Student: A phenylalanine stands out at this site, an aromatic ring on a surface rich in arginines. It belongs to a bacterial HxlR family transcriptional regulator, the target of an 84-residue minibinder.

The target sequence is: MTDPSTFRSHCPTNYALEHFGDRWTLLIIRDLLFLEKQYFREFLSGEEAISTNILSDRLKKMEKDGLIAHRSDPADARRQVYLLTDKGIDLARIMVEINRWSAKHDPFTDVPPDYARRVEEDFESVIAQAVARARAKL

The starting binder is: MTEEDVEEALRIFAEAHRTVPELQNPRIRRGYRDIVRALAELVRDGFITLDEMLEELDYRAAASDPADRRLLEELRRRLEEEFG

Here is the predicted structure of the unmutated complex.
Amino acid sequence: MTDPSTFRSHCPTNYALEHFGDRWTLLIIRDLLFLEKQYFREFLSGEEAISTNILSDRLKKMEKDGLIAHRSDPADARRQVYLLTDKGIDLARIMVEINRWSAKHDPFTDVPPDYARRVEEDFESVIAQAVARARAKL
Amino acid sequence: MTEEDVEEALRIFAEAHRTVPELQNPRIRRGYRDIVRALAELVRDGFITLDEMLEELDYRAAASDPADRRLLEELRRRLEEEFG
């Protein structure tokens, strides 16, 4: 092995941290998986108020890491559309687990009640639907 | 947009900034310069289009106080003239 990786280690936990251990990457994945966002402007409009500089840096890093791709919008060549790759889509289960954990422990959660019920009662279906929607965009 | 075009966009920002003397605070100037650089580099690298950059400046201008709006509108106009 001669790959001088910039990763601190290849421990699976650290591999995950190198990909989405900041406070923005998972929010962009949330936007792509659950909120039907695909344009740069839409990612900027989130209530967490990501800055232009941080969003720019994160999109470039996420593409370099193989989590997202972008291409000219076939419906409007004046725009670039963003989509999750297969590697990025593999995070769908992790995202639903995070949402379940957060809704369980946060008494102030803003998770929609119908989503919370579906996660409790029909967990695998929530994941399968998110994956199917994301794959349809590929 | 090339690396040379990114630097030209920054020169255009500097010219536009000089037309709005109310915004002389260096922190404010640097904040806008950083935004212009980030957007121009995204255009250079194909992550957004020039139209998306100009639209972002329009959105920011619409949400801004009068002096900031004048800067952003002047900047938008000059960028479209140069690169549009």

Tutor: Every structure and outcome we discuss is a computed prediction, with no experimental measurement behind it. Each step is compared with the current lead, initially the starting binder.

Student: We begin with p.Gly46Gln and p.Glu52Asp. The binder's loop residue Gly46 makes a backbone hydrogen bond to target His70. Glu52, in helix 3, lies against target Arg79 and hydrogen-bonds to the Gln80 backbone.

Tutor: Predicted affinity is much lower, and no reliable pose emerges. Aspartate may be too short to reach that backbone, or the loop may need glycine's flexibility.

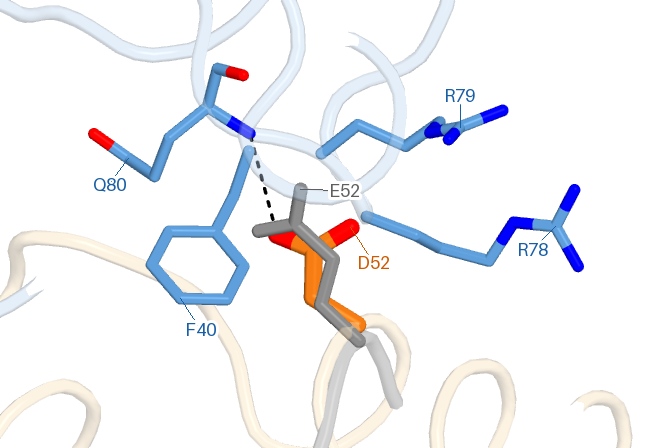
The p.Glu52Asp swap near target Phe40, Arg79 and Gln80, with the old side chain gray, the new one orange and target residues blue. Each close-up shows one of several predicted models, with close polar atoms joined by dashes; the text goes by what most predictions agree on, which may be fewer bonds.

Student: What about p.Glu55Arg and p.Glu56Gln in helix 3? Glu55 forms a salt bridge with target Arg79, while Glu56 forms one with target Arg41 and touches Leu44.

Tutor: The modelled interaction gets far weaker, leaving the binder's placement uncertain. Removing two acids and adding a positive charge probably suits these arginines poorly.

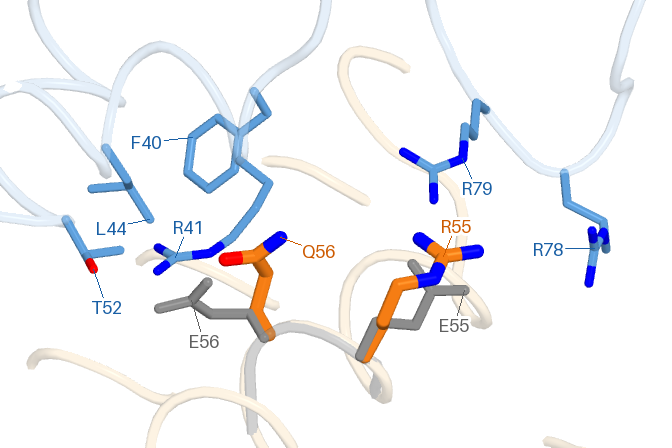
The p.Glu55Arg and p.Glu56Gln swaps on the earlier pose, with target Arg41, Leu44 and Arg79.

Student: Then p.Ala38Met with p.Glu52Leu? Ala38, in helix 2, rests against target Asn53, and Glu52 holds the target's Gln80 backbone.

Tutor: This pair is predicted to impair binding severely, with no dependable pose. Leucine's side chain cannot hydrogen-bond, and methionine may be too long for its space.

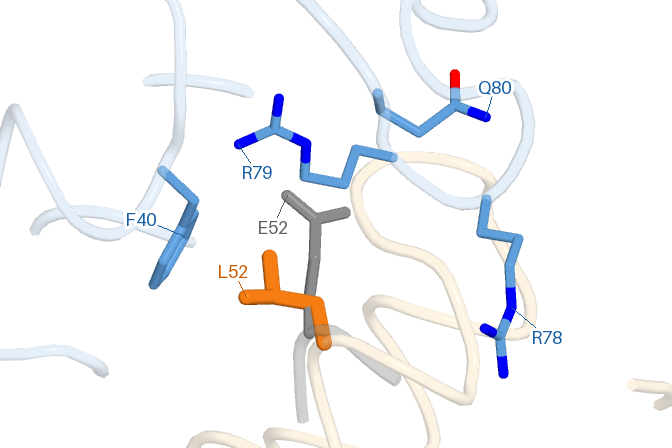
The p.Glu52Leu swap beside target Arg79 and Gln80.

Student: Next come p.Asp34Asn and p.Ile48Tyr. Asp34, in helix 2, only grazes target Asn53. Ile48, in the loop, sits against that phenylalanine, target Phe40.

Tutor: Predicted affinity is lower, and the pose is uncertain. Tyrosine might crowd Phe40, although the lost charge could also matter.

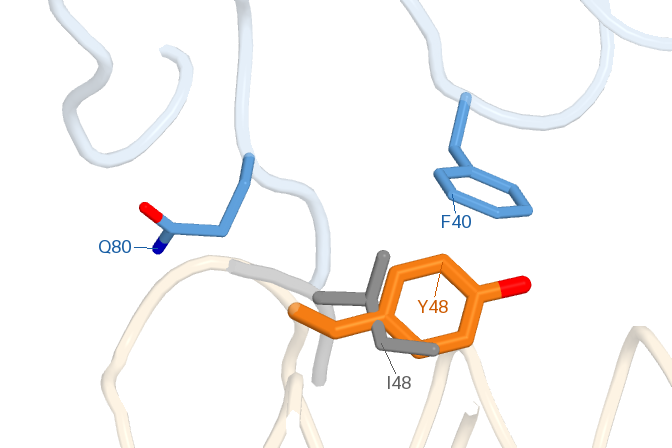
The p.Ile48Tyr swap beside target Phe40 and Gln80.

Student: And p.Leu42Gln with p.Phe47Gln? Leu42, in helix 2, touches target Phe40 and Ser56. The loop's Phe47 nestles among target Leu59, Lys60, Glu63, His70 and Tyr82, its backbone hydrogen-bonding to Tyr82.

Tutor: The modelled interaction gets much weaker, and no arrangement is convincing. Both swaps put polar amides where hydrophobic groups were packed, probably making burial less favorable.

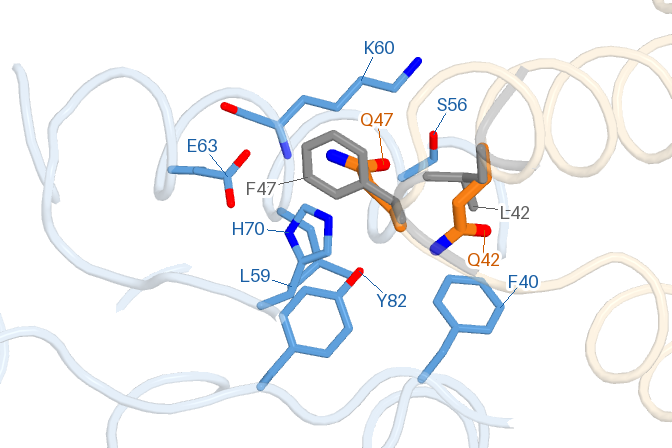
The p.Leu42Gln and p.Phe47Gln swaps on the earlier pose, with target Phe40, Ser56, Leu59 and Tyr82.

Student: How do p.Glu52His and p.Arg60Tyr fare? Glu52 lies along target Arg79 and Gln80, and binder Arg60, in helix 3, hydrogen-bonds to target Thr52.

Tutor: Predicted affinity is far lower, without a trustworthy pose. Rings may be unable to reproduce the hydrogen bonds of those flexible side chains, and histidine lacks glutamate's negative charge.

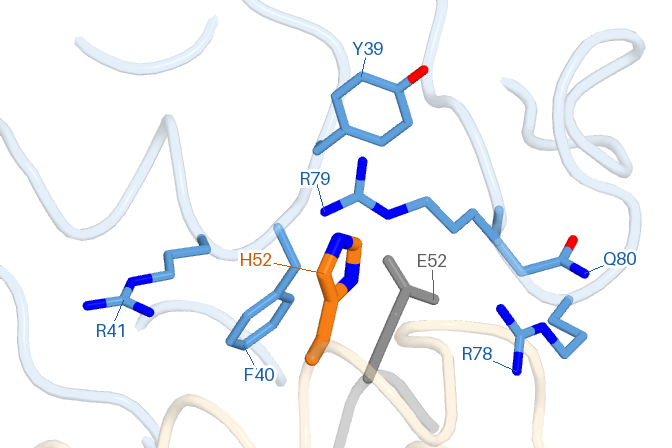
The p.Glu52His swap among target Phe40, Arg79 and Gln80.

Student: Consider p.Leu42Ile and p.Asp45Glu, both in helix 2. Leu42 meets target Phe40 and Ser56, and Asp45 forms a salt bridge with target Lys60.

Tutor: They are predicted to impair binding greatly, and the binder finds no clear position. Hydrophobicity and charge are preserved, so geometry is the likely problem: isoleucine branches nearer the backbone, and glutamate is longer.

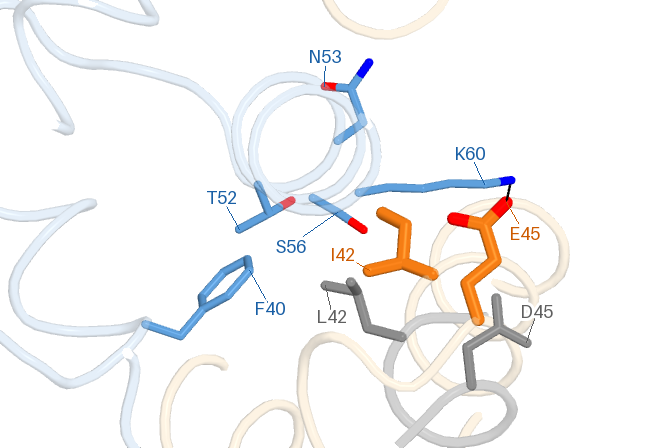
The p.Leu42Ile and p.Asp45Glu swaps with target Phe40, Ser56 and Lys60.

Student: What of p.Phe47Leu with p.Glu55Met? Phe47 occupies the pocket by target Leu59 and Tyr82, and Glu55 pairs with target Arg79.

Tutor: The modelled interaction gets weaker, with the pose in doubt. Leucine is hydrophobic but may fill the pocket less well than a flat ring. The effect of removing the acid can't be separated out.

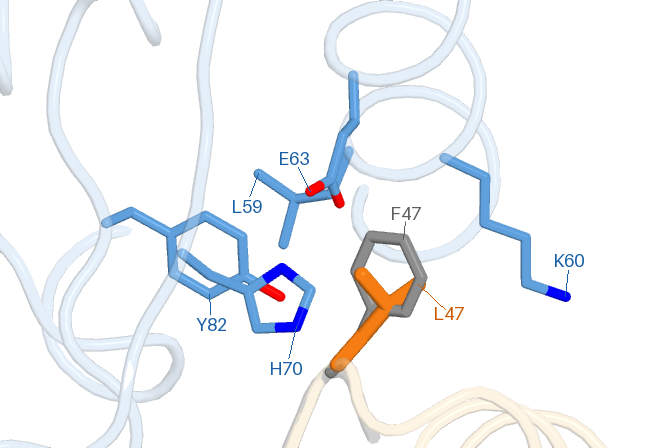
The p.Phe47Leu swap among target Leu59, His70 and Tyr82.

Student: Now p.Pro26Ala, in a binder loop, and p.Glu82Tyr, in its helix 4. Neither old residue touches the target consistently.

Tutor: Predicted affinity is higher, and this becomes the current lead, carrying both swaps forward. Neither new residue makes a steady target contact, so the contacts don't explain the gain.

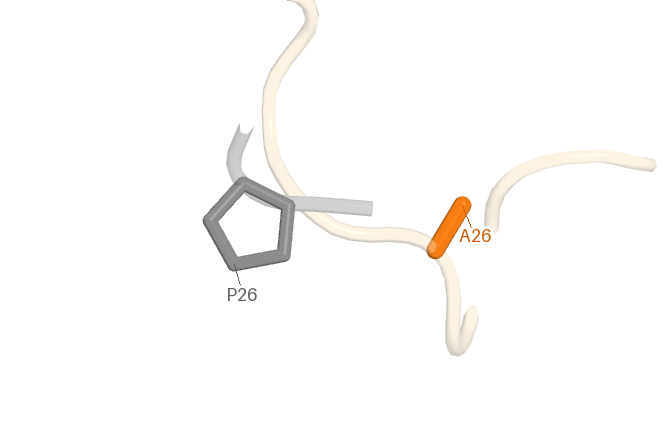
The p.Pro26Ala swap, with the old binder laid onto the new pose and no target residue close enough to draw.

Student: How about p.Asp45Ser and p.Arg77Glu? Asp45 leans on target Lys60 and pairs with its charge. Binder Arg77, in helix 4, has no steady target contact.

Tutor: These are predicted to impair binding. Ser45 only brushes target Lys60 and His70, and Glu77 stays clear. Binder Arg44 no longer sits near Lys60's like charge, but Glu56 loses its bridge to target Arg41. The two lost salt bridges plausibly account for the decline.

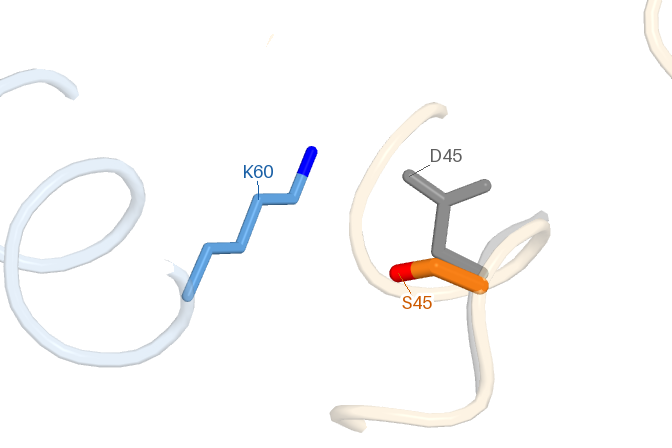
The p.Asp45Ser swap beside target Lys60.

Student: Suppose we take p.Phe47Glu and p.Tyr59Ala. Phe47 sits in its pocket, and Tyr59, in helix 3, lies against target Arg41.

Tutor: Predicted affinity is much lower, and no credible pose remains. Glutamate would bury a charge near target Leu59 and Glu63, while alanine probably covers little of Arg41.

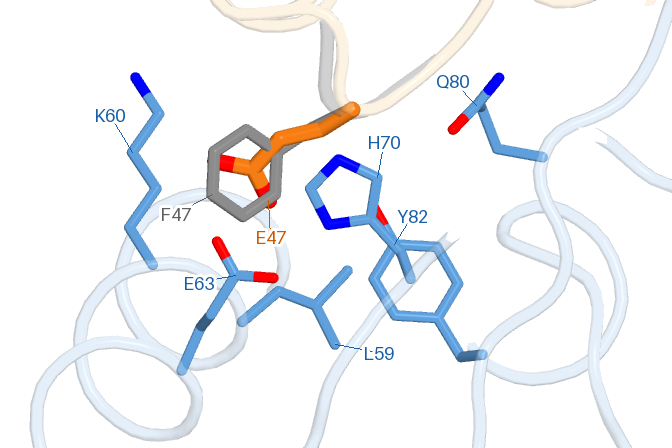
The p.Phe47Glu swap on the earlier pose, with target Leu59, Lys60, Glu63 and Tyr82.

Student: And p.Phe47Gly with p.Thr49Ser? Close to the pocket-filling Phe47, the loop's Thr49 touches target Arg78 and Arg79 and hydrogen-bonds to the Arg78 backbone.

Tutor: The modelled interaction gets far weaker, and the placement is unreliable. Glycine would empty the pocket and loosen the loop. Serine keeps a hydroxyl but loses a methyl group, which may add to the cost.

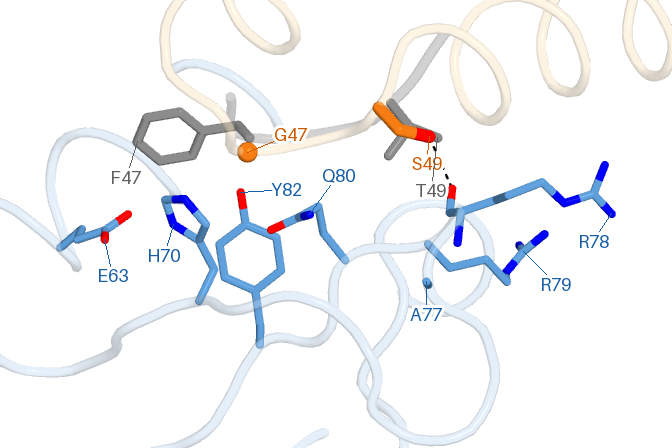
The p.Phe47Gly and p.Thr49Ser swaps with target His70, Arg78, Arg79 and Tyr82.

Student: What happens with p.Ile35Trp and p.Ala38Val in helix 2? Ile35 scarcely reaches target Thr52, and Ala38 touches target Asn53.

Tutor: The pair is predicted to improve binding, and both join the current lead. Trp35 lies against Thr52 and hydrogen-bonds to it, while Val38 touches Thr52 and Asn53. Binder Glu56 gains contact with target Phe40, though binder Leu39 loses it and binder Arg60 gives up its bond to Thr52. Fuller coverage of Thr52 probably outweighs those losses.

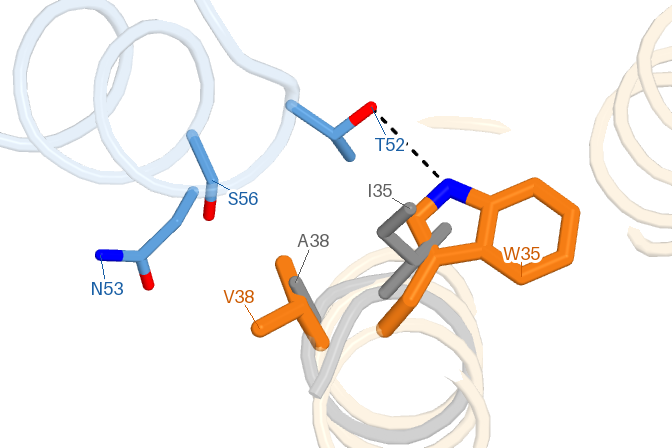
The p.Ile35Trp and p.Ala38Val swaps with target Thr52, Asn53 and Ser56.

Student: Then p.Asp51Gly and p.Glu52Asp, in helix 3? Asp51 rests on target Arg78, and Glu52 bonds to the target's Gln80 backbone.

Tutor: Predicted affinity is far lower, with no settled pose. Glycine may destabilize the helix, and aspartate again may fall short of Gln80.

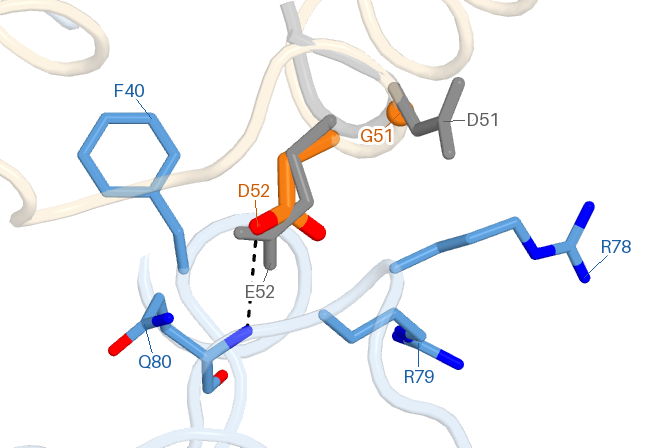
The p.Asp51Gly and p.Glu52Asp swaps with target Arg78, Arg79 and Gln80.

Student: What about p.Trp35Thr and p.Tyr59Asp? Trp35 covers and hydrogen-bonds to target Thr52, and Tyr59 lies on target Arg41.

Tutor: The modelled interaction gets weaker. Thr35 makes no steady contact, though binder Arg60 regains its bond to Thr52. Asp59 and Glu55 both form salt bridges with Arg41, while Glu56 loses its own. The new charge pairs apparently cannot make up for the packing of two rings.

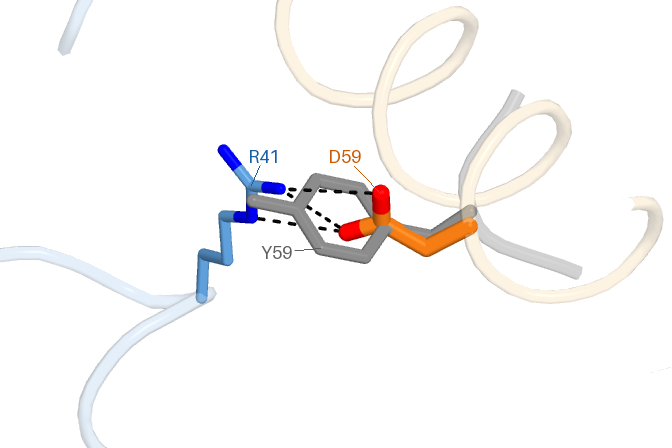
The p.Tyr59Asp swap beside target Arg41.

Student: Next are p.Glu41Lys and p.Glu52Met. Binder Glu41, in helix 2, just skims target Lys60, and Glu52 sits against target Arg79, bonded to the Gln80 backbone.

Tutor: They are predicted to impair binding sharply, and the binder adopts another pose. Lys41 touches target Leu35 and forms a salt bridge with target Glu36, while Met52 meets target Asp114. Losing the Gln80 bond and placing a positive charge near Lys60 may both disfavor the original site.

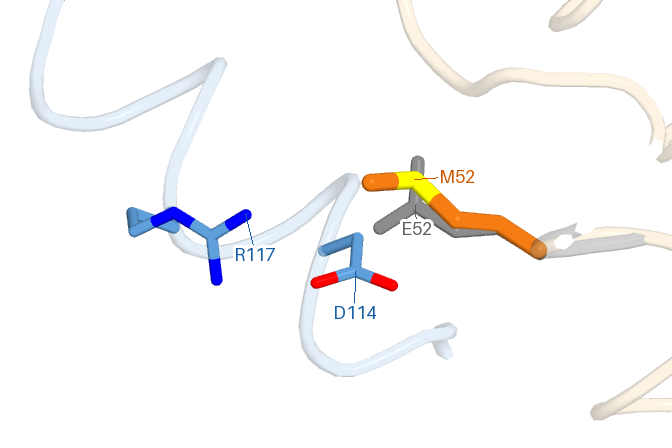
The p.Glu52Met swap near target Asp114 and Arg117, with the old binder laid onto the new pose.

Student: And p.Glu41Gln with p.Glu56Arg? Glu41 hardly touches target Lys60, while Glu56 contacts target Phe40 and pairs with target Arg41.

Tutor: Predicted affinity is much lower, again with a changed pose. Gln41 hydrogen-bonds to the target's Leu35 backbone, and Arg56 lies against target Pro112 and Pro113. In the original pose, Arg56 would probably be repelled by Arg41.

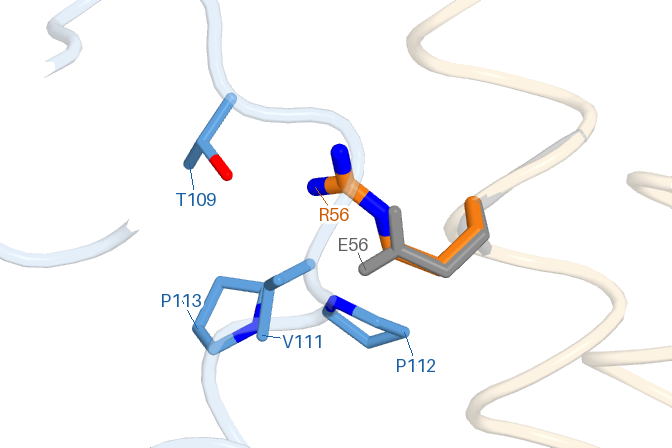
The p.Glu56Arg swap near target Pro112 and Pro113, with the old binder laid onto the new pose.

Student: How do p.Glu55Tyr and p.Tyr59Phe do? Glu55 has its salt bridge to target Arg79, and Tyr59 lies against target Arg41.

Tutor: The modelled interaction gets stronger, making this the current lead. Tyr55 and Phe59 both press against Arg41, and binder Glu56 keeps its bridge there. Aromatic rings suit arginine's flat, charged end, which may repay the lost Arg79 bridge. Neither swap can be credited alone.

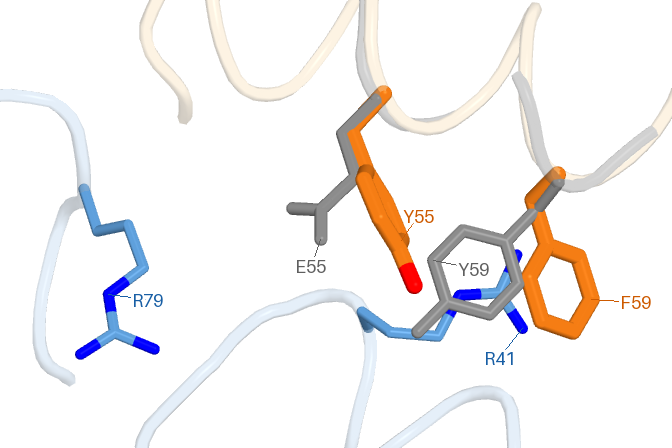
The p.Glu55Tyr and p.Tyr59Phe swaps with target Arg41 and Arg79.

Student: Which design comes out best overall?

Tutor: That one, with a confidently modelled interface and much higher predicted affinity than the start. It carries p.Pro26Ala, p.Ile35Trp, p.Ala38Val, p.Glu55Tyr, p.Tyr59Phe and p.Glu82Tyr.

Its sequence is: MTEEDVEEALRIFAEAHRTVPELQNARIRRGYRDWVRVLAELVRDGFITLDEMLYELDFRAAASDPADRRLLEELRRRLEEYFG

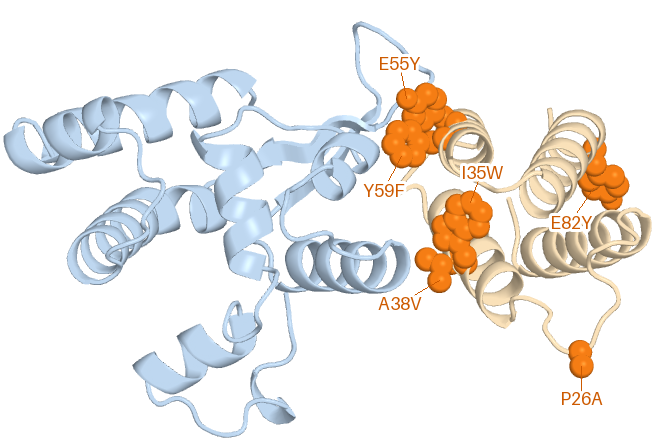
The whole final complex, with the target pale blue, the binder pale orange and side chains differing from the start as orange spheres.

Student: So what does this target want from a binder?

Tutor: The predictions favor keeping the central loop and its neighbors: Phe47 in the pocket by target Leu59 and Tyr82, hydrophobic Leu42 and Ile48 against target Phe40, and Gly46, Thr49 and Glu52 hydrogen-bonding to target His70, Arg78 and Gln80, respectively. They also favor the acids Asp45 and Glu56 facing target Lys60 and Arg41.

Around that core, they favor tryptophan at binder position 35 and valine at 38 to cover target Thr52, and aromatic rings at 55 and 59 against target Arg41.

Because swaps come in pairs, individual roles remain inferences. Still, the predictions argue against replacing Phe47 or Glu52, facing the target's arginines with positive charges, or assuming that a similar side chain will fit the core equally well.